# Antibody mutations around a helical arginine of the penicillinase repressor

An arginine on a helix of the penicillinase repressor from Lacticaseibacillus paracasei marked the site studied here. The binder was an antibody Fv, numbered sequentially along each chain. Structures and outcomes alike came from computation, and nothing was measured.

Target: MKIGMLTKRELQIMQILWNSATALSVREITSLSDNLSQNTVQAVLRKLLSEHVIEVDGIGQSGTVHTRNFIASLSQEDYFKKIMSPSALKNLVSHFIDSTTETSEIDELASLVREKQKDLRKNSK

Starting design: VH: EVQLVQSGAEVKKPGESLRISCKGSGYNFNDNWTEWVRQMPGKGLEWMGDILPRYSLINYSPSFQGHVTISADKSISTAYLQWSSLKASDTAMYYCARESYEGKKYDTYWGQGTLVTVSS VL: DIVMTQTPLSLPVTPGEPASISCKSSQSYDSDDDDDIFLTWYLQKPGQSPQLLIYWVSNRASGVPDRFSGSGSGTDFTLKISRVEAEDVGVYYCQNLGVETITFGQGTKLEIK

Folding the sequences together gives this model.
Amino acid sequence: MKIGMLTKRELQIMQILWNSATALSVREITSLSDNLSQNTVQAVLRKLLSEHVIEVDGIGQSGTVHTRNFIASLSQEDYFKKIMSPSALKNLVSHFIDSTTETSEIDELASLVREKQKDLRKNSK
Amino acid sequence: EVQLVQSGAEVKKPGESLRISCKGSGYNFNDNWTEWVRQMPGKGLEWMGDILPRYSLINYSPSFQGHVTISADKSISTAYLQWSSLKASDTAMYYCARESYEGKKYDTYWGQGTLVTVSS
Amino acid sequence: DIVMTQTPLSLPVTPGEPASISCKSSQSYDSDDDDDIFLTWYLQKPGQSPQLLIYWVSNRASGVPDRFSGSGSGTDFTLKISRVEAEDVGVYYCQNLGVETITFGQGTKLEIK
């Protein structure tokens, strides 16, 4: 299946899943959304499962209801990389660099860039 | 074209086992929900459960959990509905259906139905 | 689990007249956007498999005449037929679609009187 733009509600749910350290149940996703009903969350998850955007990661129990936990299969960076132009993506990286205040983050990024430069120059020689 | 072809009508006695089938073609069976729906004579539609074959993800209506088994064979694009011990009250028409989300539209495609008659 | 309650259960109609079928959900759909409310309508004509009429409250399925329309919000949903034709005879069902459960209403039998 080709990745297209997510709908508004799909994106809301995916952002919840992308920001979570753990797989989430329908109830947890609904609670984190503030504005989606459980019925809406349930139906959107059904569609996202059929599209391979999410997967089932485990089965939990909450009260008297047997529930399943869901996790993103499509990563946030892969989604945005595919829908953004190369120039928009480059600008986003520049903005991230400009906005960071942690020297350790900048040092890590500089190291990644230097390693990439070495790889590219080695292959061109 | 999308087609769901169900196995033929069955006449059974109480206590016998039965497995009916639903073969889907013209779409990716593993990536699509297949529903099972019961219709007792003269009655309405009742959702029994469904399966998403890629994850072996099976849901049952509370009314049918423990009474039937839903399964699929991904290699032949076929879903199954199975009873280990039929009852007279299982006499009904059974439909399978596929959901489609293609093109940001929603559609459903239905099999022709399998009539199961259970009588002593 | 969600219960879908239809009224009326039997609906005799003179050809050419309008018809209206109500479906009430036991739980509210709290969304401003119809495309986030996964309520569908089906027609089962005599001797046939069910066929989809309306999806997501108000969207007509492919090939469905524009005399069929759906509407509603919260717990209350309506299917309307602006001018009933003889081919519209059958049983109409509303349905809630969820990830773990799907629920049909009891059905409304539309008959020509």

At the start, target Arg46 formed salt bridges with heavy Glu35, Asp50 and Glu99 and lay against heavy Trp33 and light Leu97. Each step was compared with the template, the best design so far. Residues labelled heavy or light belong to the antibody, and the rest to the target.

## 1. Heavy Ile58Phe / light Tyr29Asn

This pair was predicted to leave the complex about as stable as before. Heavy position 58 in CDR-H2 hydrogen-bonded to Arg68 through its backbone, which either side chain allowed. Light position 29 gave up only a marginal contact with Asn39, and light Asp36 lost its bond to Thr40. The template stayed.

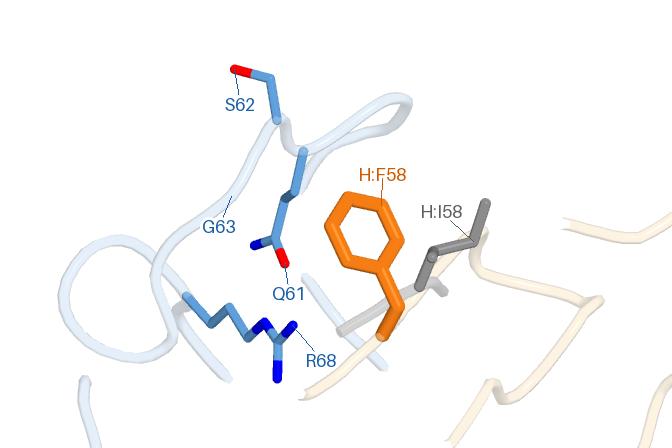
Heavy Ile58Phe near Gln61, Ser62, Gly63 and Arg68, with the old side chain gray, the new one orange and target residues blue. Throughout, dashed lines are the polar contacts of just the one model drawn; the text counts only contacts that most of the models share.

## 2. Heavy Leu57Gly / light Gly98Ser

There was reason to expect much weaker binding from these mutations, and they were discarded. Heavy Leu57 had rested on Val56 and Arg68, while light Gly98 in CDR-L3 grazed Gln42 and Ala43. The variant could not be placed reliably. Removing the leucine's nonpolar surface or crowding the glycine site might each have been responsible.

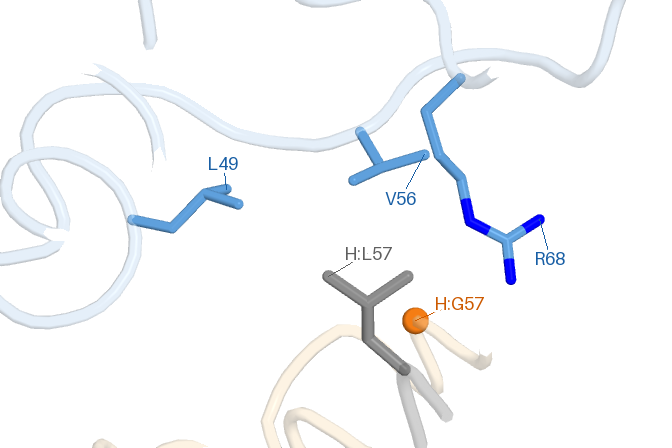
Heavy Leu57Gly beside Leu49, Val56 and Arg68.

## 3. Heavy Asn32Asp / light Asp36Ser

One would expect this variant to bind more tightly, and it became the template. Heavy position 32 in CDR-H1, previously without a steady partner, gained a salt bridge to Lys2. Light Ser36 still lay against Arg9 but lacked the aspartate's salt bridge and its contacts with Thr40. Nearby, light Asp30 engaged Ser37. Either the new charge pair or a resettled CDR-L1 could explain the gain.

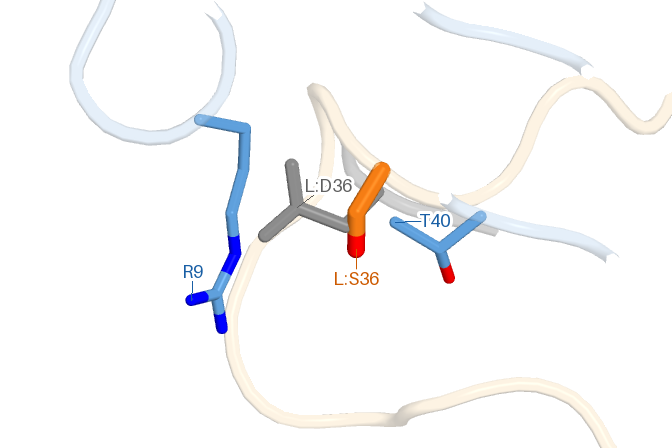
Light Asp36Ser beside Arg9 and Thr40.

## 4. Light Tyr29Thr/Phe38Val/Gly98His

The predicted binding outlook for this trio was strongly negative, and the template was retained. Light Tyr29 had covered Asn39, light Phe38 had spanned Ala43, Val44 and Lys47, and the light Gly98 backbone had bonded to Arg46. No dependable bound arrangement emerged. Losing two rings and adding bulk beside the helix were both plausible causes.

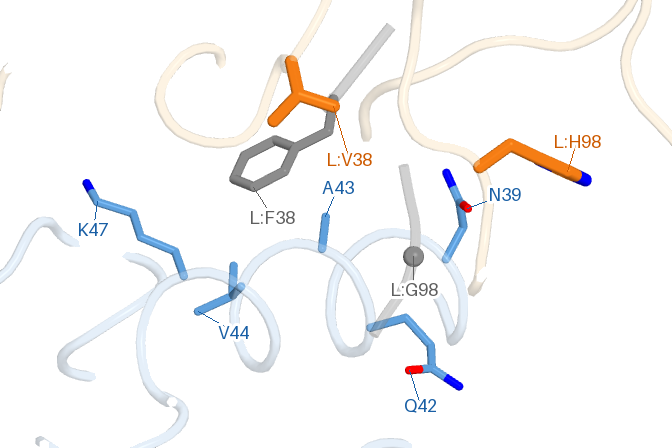
Light Phe38Val and Gly98His near Asn39, Gln42, Ala43, Val44 and Lys47.

## 5. Heavy Asp31Leu/Leu57Tyr

The computed stability of the complex was essentially unchanged by this pair, which was set aside. Heavy Tyr57 kept the leucine's contacts and also reached Leu49 and Phe70. Heavy Leu31, however, could not reproduce the aspartate's hydrogen bond to His52 and only brushed Ser50. A gain and a loss may have cancelled.

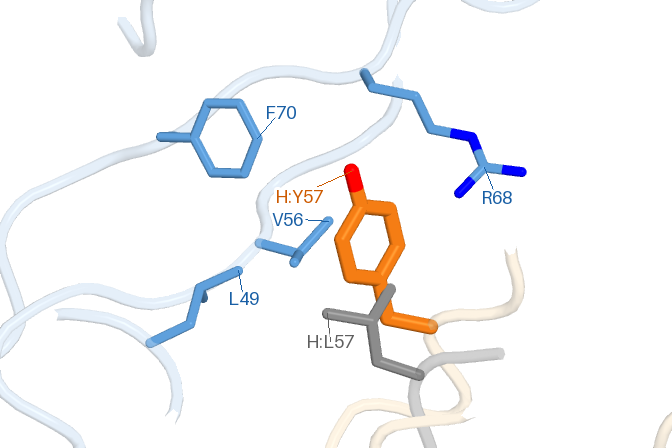
Heavy Leu57Tyr among Leu49, Val56, Arg68 and Phe70.

## 6. Light Asp30Ser

There was reason to expect neither stronger nor weaker binding from this mutation, so the template stood. The aspartate in CDR-L1 had lain against Leu36 and Ser37, hydrogen-bonding to Thr40 and the Ser37 backbone. The shorter serine only skimmed that stretch. The contacts did not explain why this cost so little.

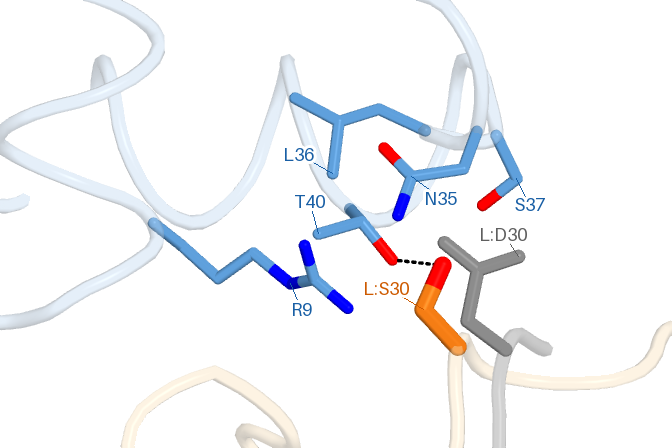
Light Asp30Ser near Arg9, Asn35, Leu36, Ser37 and Thr40.

## 7. Heavy Leu57Phe

One would expect this variant to bind more tightly than the template, which it replaced. The ring added Leu49 and Phe70 to the leucine's partners, Val56 and Arg68, probably covering this largely nonpolar patch more fully. Heavy Tyr55 also gained a hydrogen bond to His52, and the light Gln27 and Val99 backbones bonded to Asn39 and Gln42, respectively.

Tyrosine had produced the same contacts in step 5 without a net gain. Either its hydroxyl or the accompanying heavy Asp31Leu may have offset the benefit.

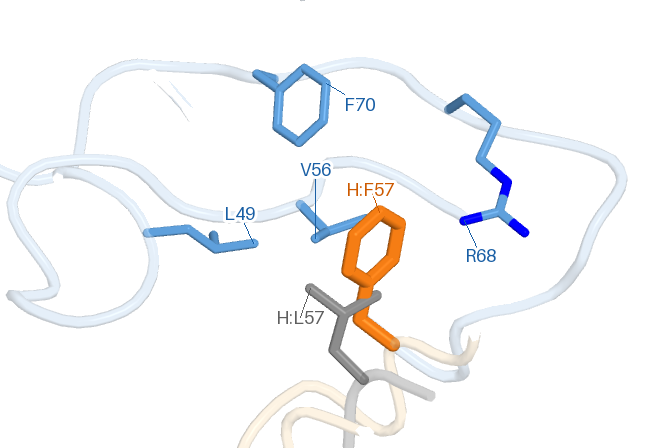
Heavy Leu57Phe among Leu49, Val56, Arg68 and Phe70.

## 8. Heavy Asn30Thr / light Asp30Ser/Ile102Ser

The modelled binding outlook for these mutations was positive, and all three were carried forward. Light Ser30, in place of an aspartate that engaged only Ser37, hydrogen-bonded to Asn35, Ser37 and Thr40, largely through backbone atoms. Heavy position 30 had no steady contact before or after, and light position 102 lost its contact with Arg46.

The small serine may have let the loop approach more closely. It had been neutral alone on the earlier template, however, so it could not take sole credit.

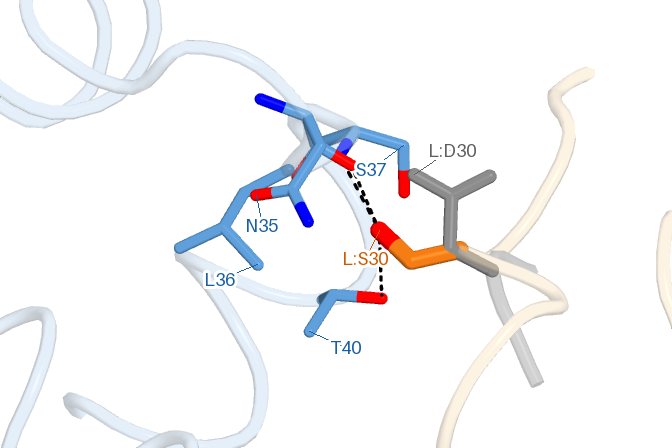
Light Asp30Ser beside Asn35, Leu36, Ser37 and Thr40.

## 9. Light Ser31Pro

This mutation was predicted to leave the complex about as stable, and it was not kept. Neither residue held a steady target contact, and CDR-L1 apparently tolerated proline's restricted backbone here.

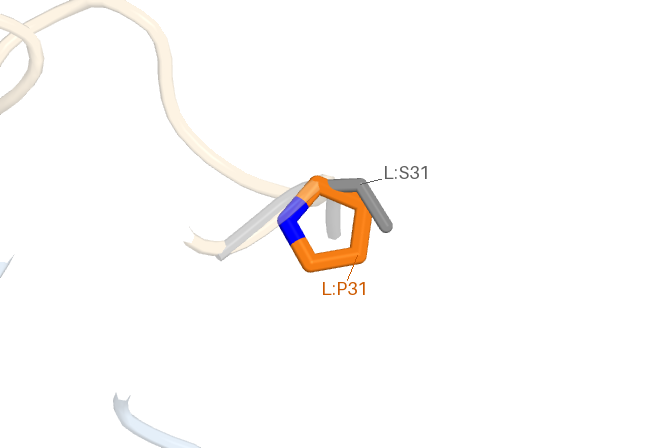
Light Ser31Pro, with no target residue close enough to draw.

## 10. Heavy Lys104Arg / light Ser31Pro

There was reason to expect much the same binding from this pair, and the template remained. Both positions had lacked steady partners. Heavy Arg104 in CDR-H3 now touched Thr7, and the light Pro31 backbone bonded to Arg9. These peripheral contacts were perhaps too exposed to add much.

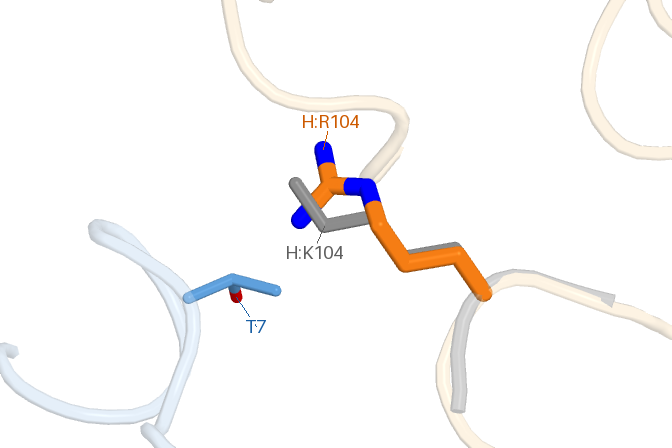
Heavy Lys104Arg beside Thr7.

## 11. Heavy Lys105Arg / light Asp34Pro/Thr101Gly

One would expect this variant to bind about as tightly as the template, which was kept. Heavy position 105 and light position 34 stayed clear of the target, while light position 101 only grazed Gln42 with either residue. Elsewhere, light Asp33 gained contacts with Arg9 and light Ser28 lost a bond to Asn39, possibly an even trade.

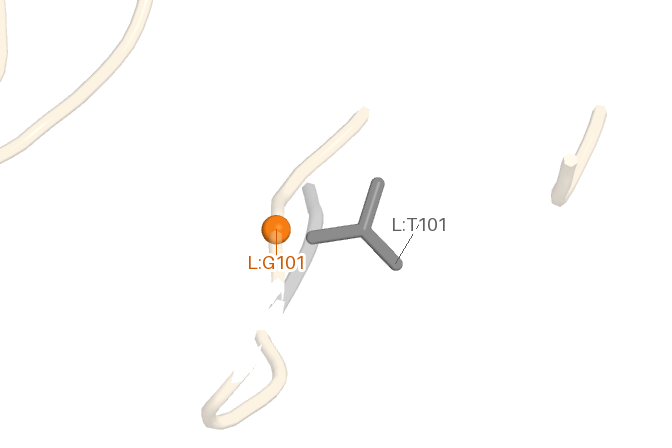
Light Thr101Gly, with no target residue close enough to draw.

## 12. Heavy Trp33Phe

The computed binding outlook for this mutation was neutral, and tryptophan stayed. Phenylalanine preserved the packing against Arg46 and Leu49 but, lacking the indole NH, lost the hydrogen bond to the Arg46 backbone. Several other contacts shifted in both directions. Aromatic cover seemed to matter more than that bond.

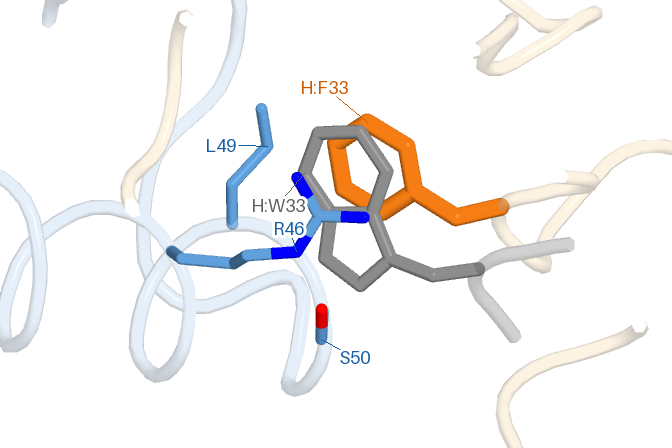
Heavy Trp33Phe beside Arg46, Leu49 and Ser50.

## 13. Light Ser31Pro/Asp34Pro/Asp35Pro

These prolines left the predicted stability of the complex about the same and were not adopted. Light Pro31 gained a backbone bond to Arg9, light position 34 remained free, and light position 35 lost its contact with Thr7. The two aspartates appeared dispensable, despite the basic target residues nearby.

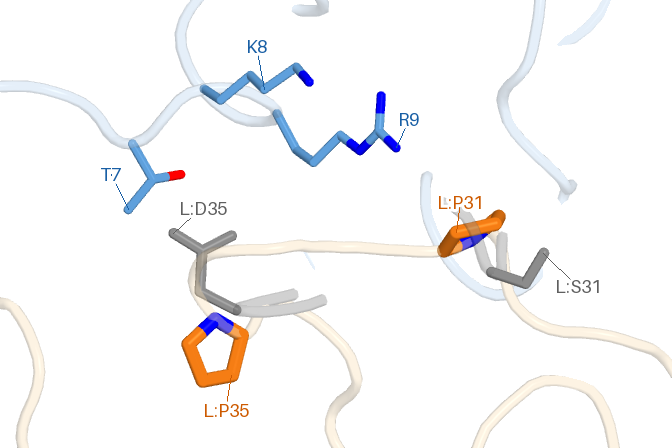
Light Ser31Pro and Asp35Pro near Thr7, Lys8 and Arg9.

## 14. Light Asp33Phe

There was reason to expect little change in binding from this mutation, and the template stayed. Like the aspartate, the ring made only glancing contact with Lys8 and Arg9, while light Ser28 lost its bond to Asn39. This charged edge probably offered the ring nowhere to bury itself.

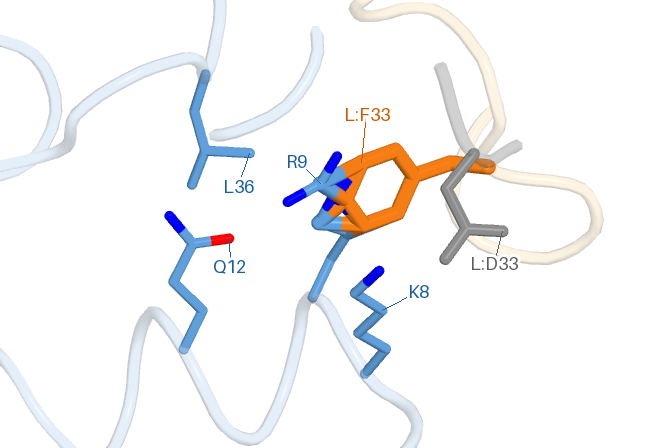
Light Asp33Phe near Lys8, Arg9, Gln12 and Leu36.

## The final design

The best design came from step 8 and carried heavy Asn30Thr/Asn32Asp/Leu57Phe and light Asp30Ser/Asp36Ser/Ile102Ser. It was predicted to bind far better than the start, with moderate confidence in the modelled interface.

Final design: VH: EVQLVQSGAEVKKPGESLRISCKGSGYNFTDDWTEWVRQMPGKGLEWMGDILPRYSFINYSPSFQGHVTISADKSISTAYLQWSSLKASDTAMYYCARESYEGKKYDTYWGQGTLVTVSS VL: DIVMTQTPLSLPVTPGEPASISCKSSQSYSSDDDDSIFLTWYLQKPGQSPQLLIYWVSNRASGVPDRFSGSGSGTDFTLKISRVEAEDVGVYYCQNLGVETSTFGQGTKLEIK

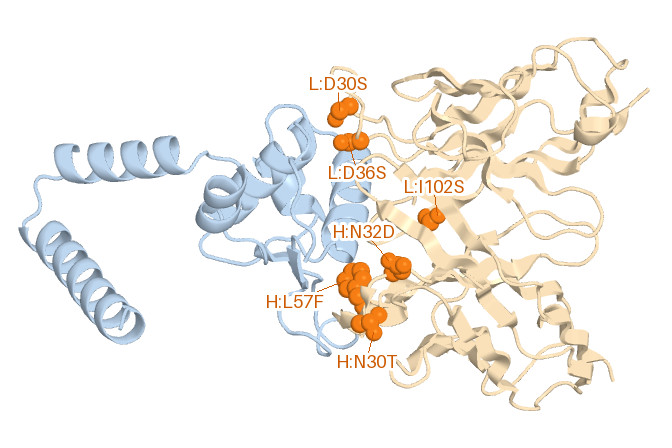
The final complex, with the target pale blue, the binder pale orange and side chains that differ from the start as orange spheres.

## What the target wanted from a binder

The predictions favored surrounding Arg46 with acidic side chains, heavy Asp50 and Glu99, and an aromatic ring at heavy position 33. The clearest single gain came from phenylalanine at heavy position 57, covering Leu49, Val56, Arg68 and Phe70 alongside heavy Tyr55.

On the light chain, the favored design laid Phe38 against Ala43 and Lys47, and Val99 against Gln42, Leu45, Arg46 and Phe70. Small polar Ser30 bonded along Asn35 to Thr40, and light Asp32 paired with Arg9. Prolines or a ring at the tip of CDR-L1 brought no predicted benefit.

The changes to avoid were those that stripped large side chains from heavy position 57 or light positions 29 and 38 while enlarging light Gly98, although their separate costs remained unresolved.